# Antibody replacements at the surface of QueD

One arginine of the target is held by both antibody chains at once, in contact with aromatic rings and hydrogen-bonded to loop backbones. It belongs to the putative 6-carboxy-5,6,7,8-tetrahydropterin synthase (QueD) of Pyrococcus abyssi. Binding has not been measured, and every structure and effect described here is a computed prediction.

Target: MKRVVSIKRRIYWTKEFDSSHFLELEYESKCRRLHGHTYRVEVEIEGEPNEHGMIFDFNHLSELIKTLDHKVIVSEKWVRYEEGYVLIEKNDKLLKLPRSEVVVIDKPNVTAEYIAEWISERILENAGENVREIRVRVWEDPRSYAEITLTLKPQGS

Starting Fv: VH: QVQLVESGGGVVQPGRSLRLSCTASGFTFSSYRMHWVRQAPAKGLEWVATISYDGSNKQYADSVKGRFTFSRDNSQDTLYLQLNSLRPEDTAVYYCAKVYYSGTWYFDYWGQGTMVTVSS VL: AIRMTQSPSSFSASTGDRVTITCRASQGISSYVAWYQQKSGKAPKFLIYKASTLQSGVPSRFSGSGSGTDFTLTINSLQSEDFATYYCQQYYSYPLTFGQGTRVEIT

A model of the two together, with the target as the first chain:
């Protein structure tokens, strides 16, 4: 310890989930069609151990990703609700699905970037004052990802 | 840590107006649908209004429709509720509240509330 | 609007008791029910969503059940901090509506 200048602590967690989506694009693209991915989420959190010796509870991450798994992910901009169903109207589609099969995200589109942002925001709301940084990567395939990094301001300073 | 802080309550005469505010911290405010819920003294909870993450979609309880206007300023992480043509039955503690995400219209975090009293 | 009717309106109990609060919806609402605890002078505290799923940090002595029109909140061994008013809320459709509340009091 005498020769240590500082200590940085970081945790890493990853999980895959299967979801379907489509993109709102003003130009023709295959991505405008309903299609699926096996997404991979990587989460890194930097901070100090809390009163339980954890920077962040991995069980919260597991439960969060379960909400996306085997679901259709859509933008809040495209939906109406009818009696326990979600009606999705966009790109010449009209879908009526049970609410339990759909995740409606508060984003204008369902890109890997917005999925990563959405995940990072749910992590943030469960992060204590001991957390300094949240990093989320969302892979749509083995070669490409989108990354969001949240740098947190210390509370009370 | 999620915090919601209401302000702007007070005592006013019937027919007058008030503007309530709610400031948010500890989450990405611009990515969440928000609500107002009120509670008359010694009574139950009544949902008042909802606003989408970008402010483009709003809905109101019938009891306040046409008199109350919900808005948000995402650059200041602040909600506003304009209370016009106030009536004695609008007397309540007003809470702002958030949902976990759209379609999950249960309120996982609440502010402390601000009291509005409408009396002659 | 979907009417939520709680029973009983109030309930006297001792620590260690099993407390059961019921909530009935005026139409089928699947499992789109949440439960809240409110202590005097405080904001409501979120307990349960989707009729039976406990929010993180809620003690395991709380449980919820039901689907359709009939829902139940149970406290299996009442603690001193559990004396409060409890509300059910439907989130099946707008307008969102709450039960009138059930006050759990010390005997």
């Amino acid at each position: 310890m005498k020769r240590v200048v500082s200590i940085k602590r970081r945790i890493y967690w990853t999980k895959e989930f299967d979801s379907s989506h489509f993109l709102e694009l003003e130009y023709e693209s295959k991505c405008r069609r309903l299609h699926g991915h096996t997404y991979r989420v990587e989460v890194e959190i930097e901070g100090e151990p809390n009163e339980h010796g954890m920077i962040f509870d991995f069980n919260h991450l597991s439960e969060l990703i379960k909400t996306l798994d085997h679901k259709v992910i859509v933008s809040e901009k495209w939906v109406r609700y009818e009696e326990g169903y979600v009606l999705i109207e966009k790109n010449d589609k009209l879908l009526k699905l049970p609410r339990s099969e759909v995740v409606v995200i508060d984003k204008p589109n369902v890109t890997a970037e917005y999925i990563a942002e959405w995940i990072s925001e749910r992590i943030l709301e469960n992060a204590g004052e001991n957390v300094r940084e949240i990093r989320v990567r969302v892979w749509e395939d083995p070669r490409s990802y989108a990354e969001i990094t949240l740098t947190l301001k210390p509370q009370g300073s | 840590q999620v915090q919601l802080v209401e302000s702007g309550g007070g005592v006013v005469q019937p027919g007058r107006s008030l503007r309530l505010s709610c400031t948010a911290s500890g989450f990405t405010f611009s990515s969440y649908r928000m609500h107002w819920v009120r509670q008359a003294p010694a009574k139950g909870l009544e949902w008042v209004a909802t606003i989408s993450y970008d402010g483009s979609n709003k809905q109101y309880a019938d009891s306040v429709k046409g008199r109350f206007t919900f808005s948000r300023d995402n650059s200041q992480d602040t909600l506003y509720l304009q209370l016009n043509s106030l009536r004695p039955e609008d007397t309540a503690v007003y809470y702002c509240a958030k949902v976990y995400y759209s379609g999950t219209w249960y309120f996982d975090y609440w502010g402390q509330g601000t009291m509005v009293t409408v009396s002659s | 609007a979907i009417r939520m009717t709680q029973s009983p309106s109030s309930f006297s109990a001792s620590t260690g008791d099993r407390v059961t609060i019921t909530c009935r919806a005026s139409q089928g609402i699947s499992s789109y029910v949440a439960w809240y605890q409110q202590k005097s002078g405080k904001a409501p505290k979120f307990l349960i969503y989707k009729a039976s799923t406990l929010q993180s940090g809620v003690p395991s002595r709380f449980s919820g059940s039901g689907s359709g029109t009939d829902f139940t909140l149970t406290i299996n061994s009442l603690q001193s901090e559990d004396f409060a008013t409890y509300y059910c809320q439907q989130y099946y459709s707008y307008p969102l509506t709450f039960g009138q509340g059930t006050r759990v009091e010390i005997t």

Numbering runs sequentially along each chain. Antibody residues are marked VH or VL, and unmarked residues are the target's. Each variant is made from, and compared with, the parent, meaning the best design so far.

## VH Y32F and VH T104E

Problem: In CDR-H1, VH Y32 hydrogen-bonds to the E121 backbone and rests against R122. VH T104, in CDR-H3, has no lasting contact. What follows from removing a hydroxyl and introducing an acid?

Solution: Predicted affinity rises, and both replacements enter the parent. VH F32 lies against E121 and R122, while VH E104 grazes R99. Attraction to that arginine may help, but neither replacement is tested alone.

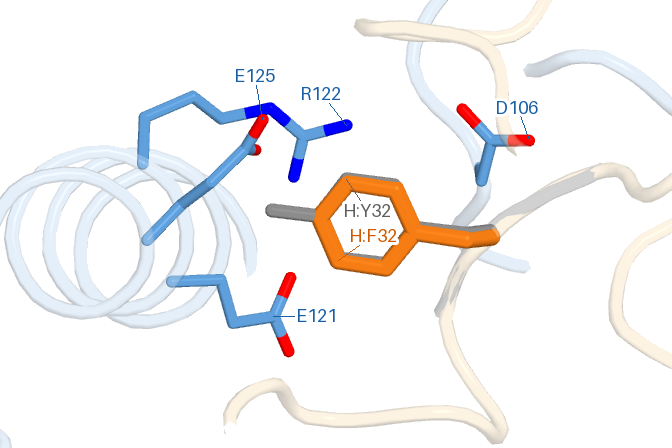
VH Y32F, with the old side chain gray, the new one orange and target residues D106, E121, R122 and E125 blue. Throughout, dashed lines are the polar contacts of just the one model drawn; the description keeps to bonds found in a majority of the models.

## VH S30T and VH F32Y

Problem: VH S30, in CDR-H1, has no steady partner, and VH F32 touches E121 and R122. Do an added methyl and a restored hydroxyl matter?

Solution: Predicted affinity is about level, so the parent stays. VH T30 remains unengaged, while VH Y32 bonds to E125 and the E121 backbone. Such hydrogen bonds may only repay the cost of displacing water.

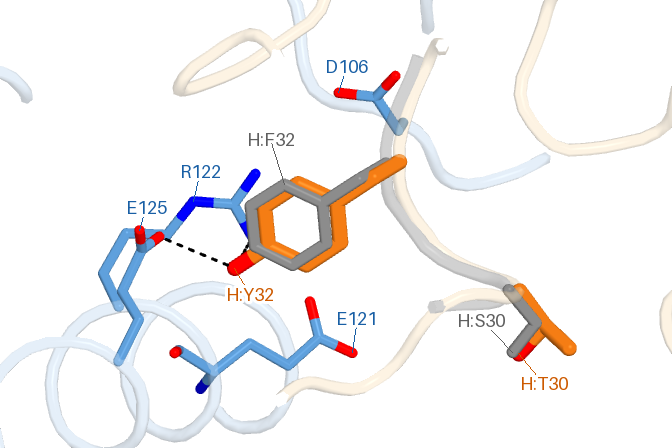
VH F32Y and VH S30T with E121, R122 and E125.

## VH F32Y and VH Y100H

Problem: VH F32 meets E121 and R122. In CDR-H3, VH Y100 lies against R122 and E125, its backbone bonded to R122. How does replacing both rings turn out?

Solution: The variant is a far poorer predicted binder and is dropped. It cannot be placed reliably on the target, so its contacts are unknown. Since VH Y32 was just tolerated, the smaller, more polar histidine is the likelier suspect.

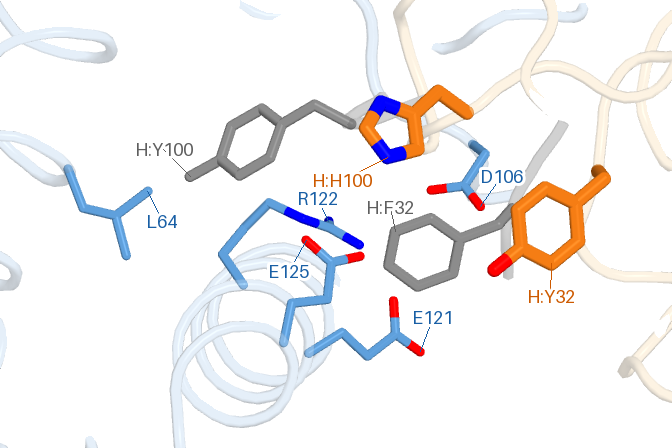
VH F32Y and VH Y100H with L64, E121, R122 and E125.

## VH S31N and VH F32Y

Problem: VH S31 hydrogen-bonds to K107 and E121, beside VH F32 on E121 and R122. What do asparagine and tyrosine do here?

Solution: The pair is predicted to weaken binding, and the parent stands. VH N31 keeps both bonds and presses against E121, while VH Y32 bonds to R122 and the E121 backbone. The longer amide may fit less comfortably, though the contacts show no clear defect.

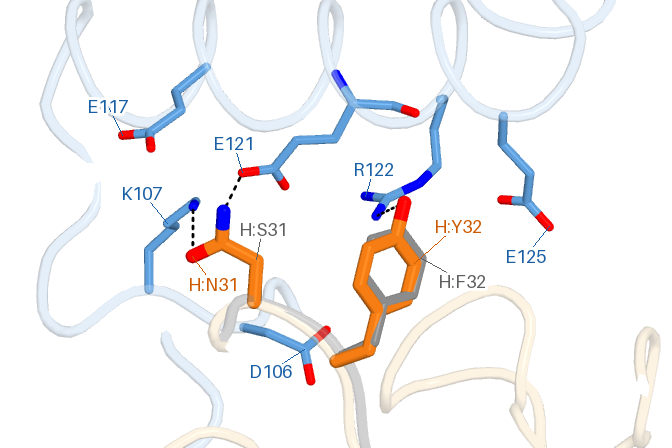
VH S31N and VH F32Y with K107, E121 and R122.

## VH F32Y and VL Y94W

Problem: VH F32 rests on E121 and R122, while VL Y94, in CDR-L3, has no consistent contact. What if both grow?

Solution: The modelled interface neither improves nor deteriorates appreciably, leaving the parent in place. VH Y32 bonds to E125 and the E121 backbone, but VH G103 loses its backbone bond to R99. VL W94 finds no partner, so its larger ring presumably goes unused.

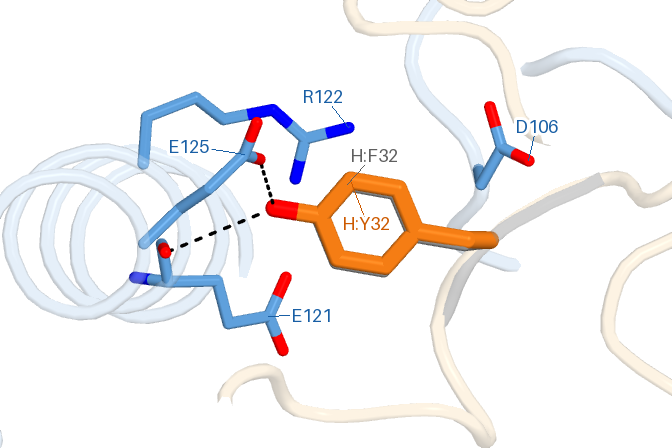
VH F32Y with E121, R122 and E125.

## VH F32Y and VH S102G

Problem: VH F32 contacts E121 and R122, and VH S102, in CDR-H3, hydrogen-bonds to D106. What happens when one gains a hydroxyl and the other loses its side chain?

Solution: Predicted affinity rises slightly, making this the parent. VH Y32 bonds to E125 and the E121 backbone, and the backbones of VH G102 and VH R33 bond to D106. Main-chain bonding may make the serine dispensable, although the gain cannot be assigned to either replacement.

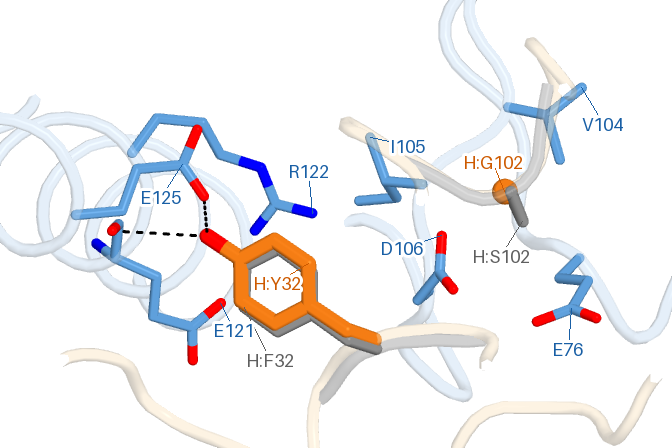
VH F32Y and VH S102G with D106, E121, R122 and E125.

## VH K58T and VH G102S

Problem: VH K58, in CDR-H2, makes no stable contact, and VH G102 holds D106 through its backbone. How do threonine and serine compare?

Solution: The modelled interface deteriorates sharply, and neither is kept. The antibody shifts: VH S102 meets E76 and bonds to the V104 backbone, while VH T28 loses E121 and VH S31 loses both K107 and E121. Earlier parents accommodated this serine, so losing the lysine may act indirectly, but the contacts do not explain the shift.

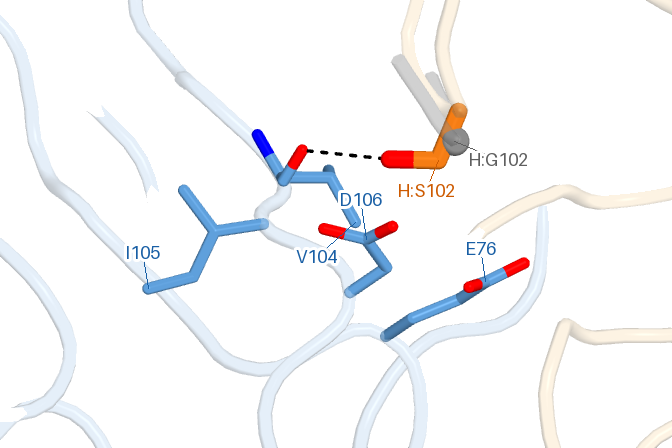
VH G102S with E76, V104 and D106.

## VH Y53S and VH G102S

Problem: In CDR-H2, VH Y53 spreads across E76, K77, D106 and K107. The VH G102 backbone bonds to D106. What does serine at both positions do?

Solution: Predicted affinity falls steeply, so the parent remains. Both serines bond to E76, and VH S102 also to D106, while VH Y32 loses its bond to E125. Small polar groups probably cannot replace a broad ring lying over the carbon stems of charged side chains.

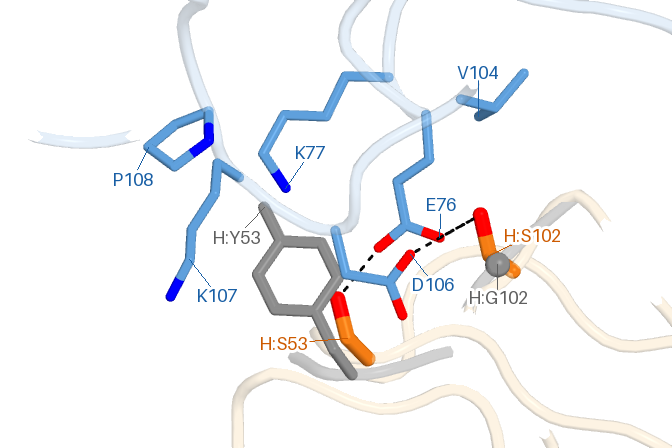
VH Y53S and VH G102S with E76, K77, D106 and K107.

## VH T50V and VH G102S

Problem: VH T50, in CDR-H2, lacks a regular target partner, and VH G102 has its backbone bond to D106. What comes of valine and serine?

Solution: This is a slightly poorer predicted binder and is set aside. VH V50 stays unengaged, while VH S102 touches E76 and V104 and bonds to Y81 and D106. VL Y92 loses its bond to the G84 backbone, which might contribute to the small decline.

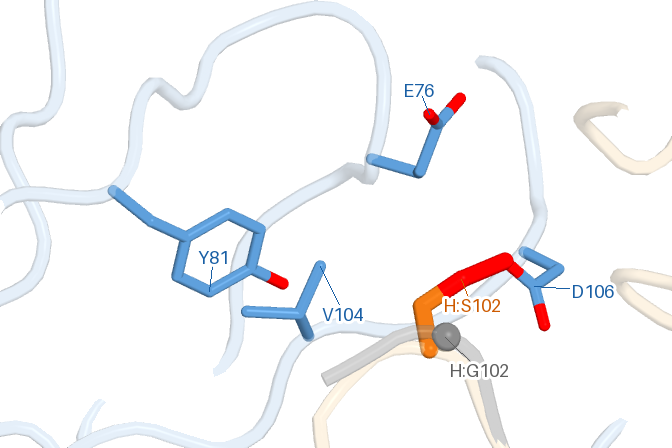
VH G102S with E76, Y81, V104 and D106.

## VH S52N and VH G102S

Problem: VH S52, in CDR-H2, only brushes E76, and VH G102 bonds to D106 by its main chain. What is the effect of enlarging both?

Solution: Predicted affinity probably falls, and the parent is retained. VH N52 hydrogen-bonds to E76, and VH S102 engages D106 through both backbone and side chain. These added bonds do not account for the apparent loss.

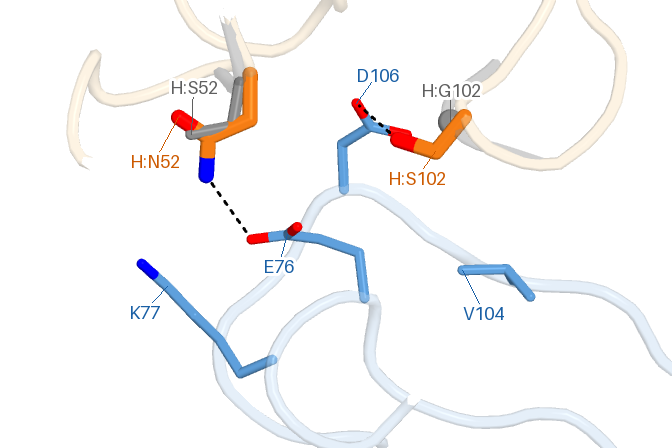
VH S52N and VH G102S with E76, K77 and D106.

## VH T50V, VH Q59Y and VH G102S

Problem: Neither VH T50 nor VH Q59, both in CDR-H2, steadily touches the target, while the VH G102 backbone bonds to D106. How does this combination fare?

Solution: It is predicted to weaken binding and is discarded. VH V50 and VH Y59 find no partners, VH S102 bonds to Y81 and D106, and VH R33 loses its backbone bond to D106. The replacements may disturb how neighboring loops sit together.

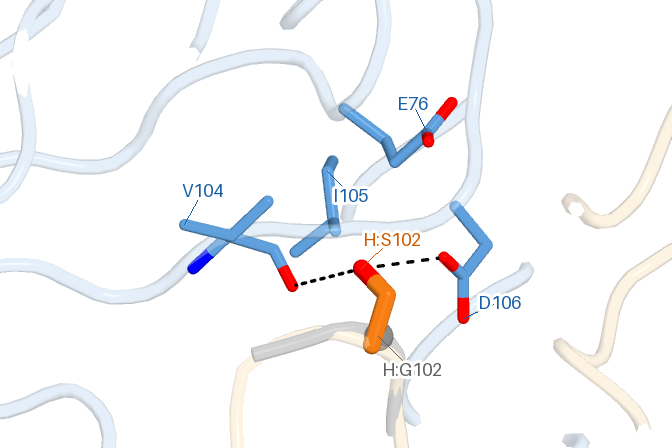
VH G102S with E76, V104, I105 and D106.

## VH T28V, VH V99I, VH Y100W and VH G102S

Problem: VH T28, in CDR-H1, touches E121. In CDR-H3, VH V99 has no lasting contact, VH Y100 lies against R122 and E125, and VH G102 bonds to D106. What results from replacing them together?

Solution: The modelled interface improves slightly, and all four pass into the parent. VH W100 reaches L64, T67, W118 and R122, preserving the backbone bond to R122. VH V28 still touches E121, VH I99 remains unengaged, and the VH S102 backbone holds D106. Elsewhere, VL S56 gains a bond to H60. The indole plausibly suits this partly nonpolar patch, but no single replacement can be credited.

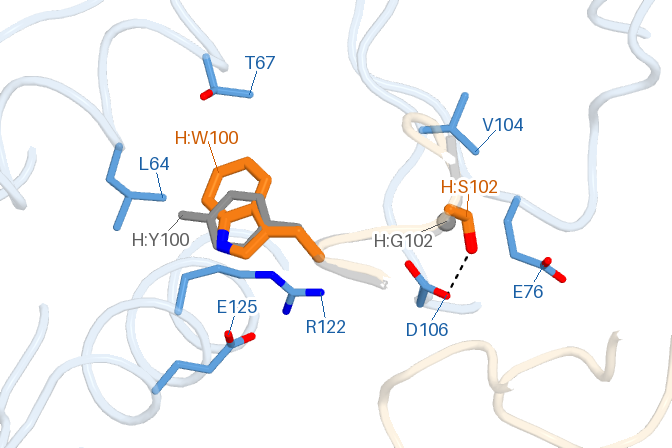
VH Y100W and VH G102S with L64, T67, D106 and R122.

## VH W100Y

Problem: VH W100 covers L64, T67, W118 and R122. What does returning it alone to tyrosine change?

Solution: Predicted affinity hardly moves, and the parent keeps tryptophan. VH Y100 contacts L64, R122 and E125 and retains the backbone bond. Either large aromatic ring apparently serves, so tryptophan alone is unlikely to explain the preceding gain.

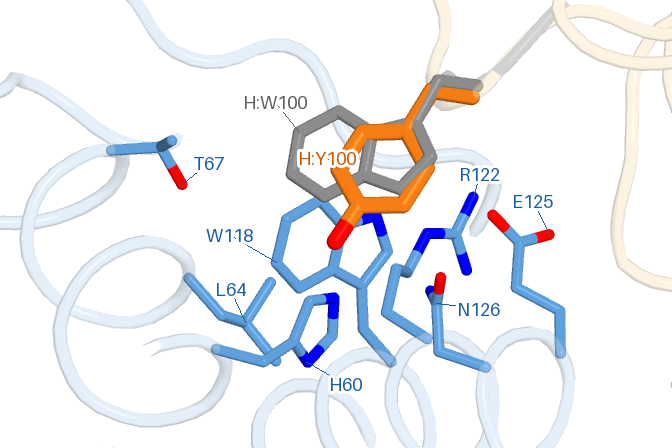
VH W100Y with L64, T67, W118, R122 and E125.

## VH V28S, VH I99V and VH W100Y

Problem: VH V28 rests on E121, VH I99 has no steady contact, and VH W100 spans L64, T67, W118 and R122. What if all three shrink?

Solution: The result is a poorer predicted binder, and the parent holds. VH S28 touches and bonds to E121, VH V99 stays unengaged, and VH Y100 meets R122 and E125. Since VH W100Y alone is roughly neutral, the other replacements are implicated, perhaps through reduced nonpolar packing or loop support.

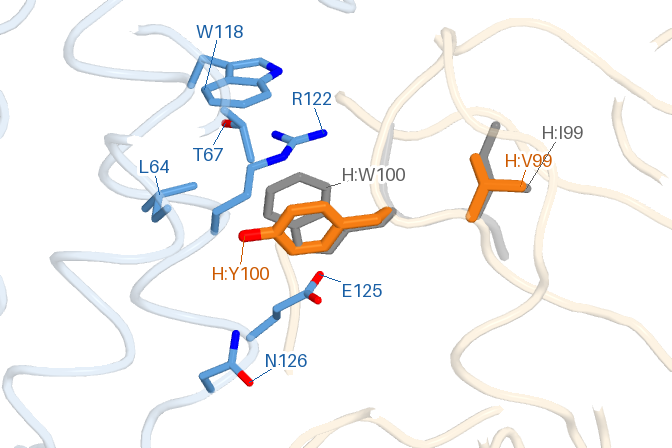
VH W100Y and VH I99V with L64, W118, R122 and E125.

## The resulting design

The best design carries VH T28V, VH V99I, VH Y100W and VH T104E, and is a far better predicted binder than the start.

Final Fv: VH: QVQLVESGGGVVQPGRSLRLSCTASGFVFSSYRMHWVRQAPAKGLEWVATISYDGSNKQYADSVKGRFTFSRDNSQDTLYLQLNSLRPEDTAVYYCAKIWYSGEWYFDYWGQGTMVTVSS VL: AIRMTQSPSSFSASTGDRVTITCRASQGISSYVAWYQQKSGKAPKFLIYKASTLQSGVPSRFSGSGSGTDFTLTINSLQSEDFATYYCQQYYSYPLTFGQGTRVEIT

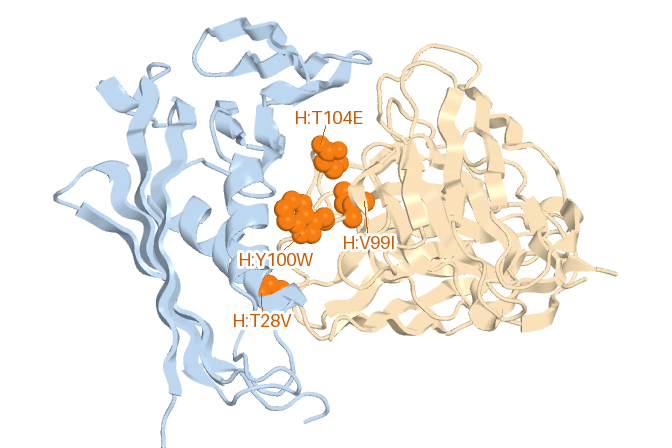
The final complex, with the target pale blue, the binder pale orange and side chains that differ from the start as orange spheres.

## What this target wants

The predictions favor broad aromatic rings on this heavily charged surface: tyrosine at VH 53 over E76, K77, D106 and K107, and tryptophan or tyrosine at VH 100 against R122. They accept phenylalanine or tyrosine at VH 32, and glycine or serine at VH 102, whose backbone can bond to D106. VH V28, VH I99 and VH E104 are favored only as parts of combinations.

Untested positions also carry the modelled interface. VH R33, VH D54 and VH K98 form salt bridges with E76, K77 and E125, respectively, and VH Y101 covers V103, V104 and W118. R99 is held by the rings of VH W105 and VL Y32 and the backbones of VH G103, VL Y91 and VL Y92.

The predictions disfavor variants containing VH S53, VH H100, VH N31 or VH T58, although each comes with a second replacement. They give no encouragement to altering CDR-H2, or to trading aromatic packing for extra hydrogen bonds.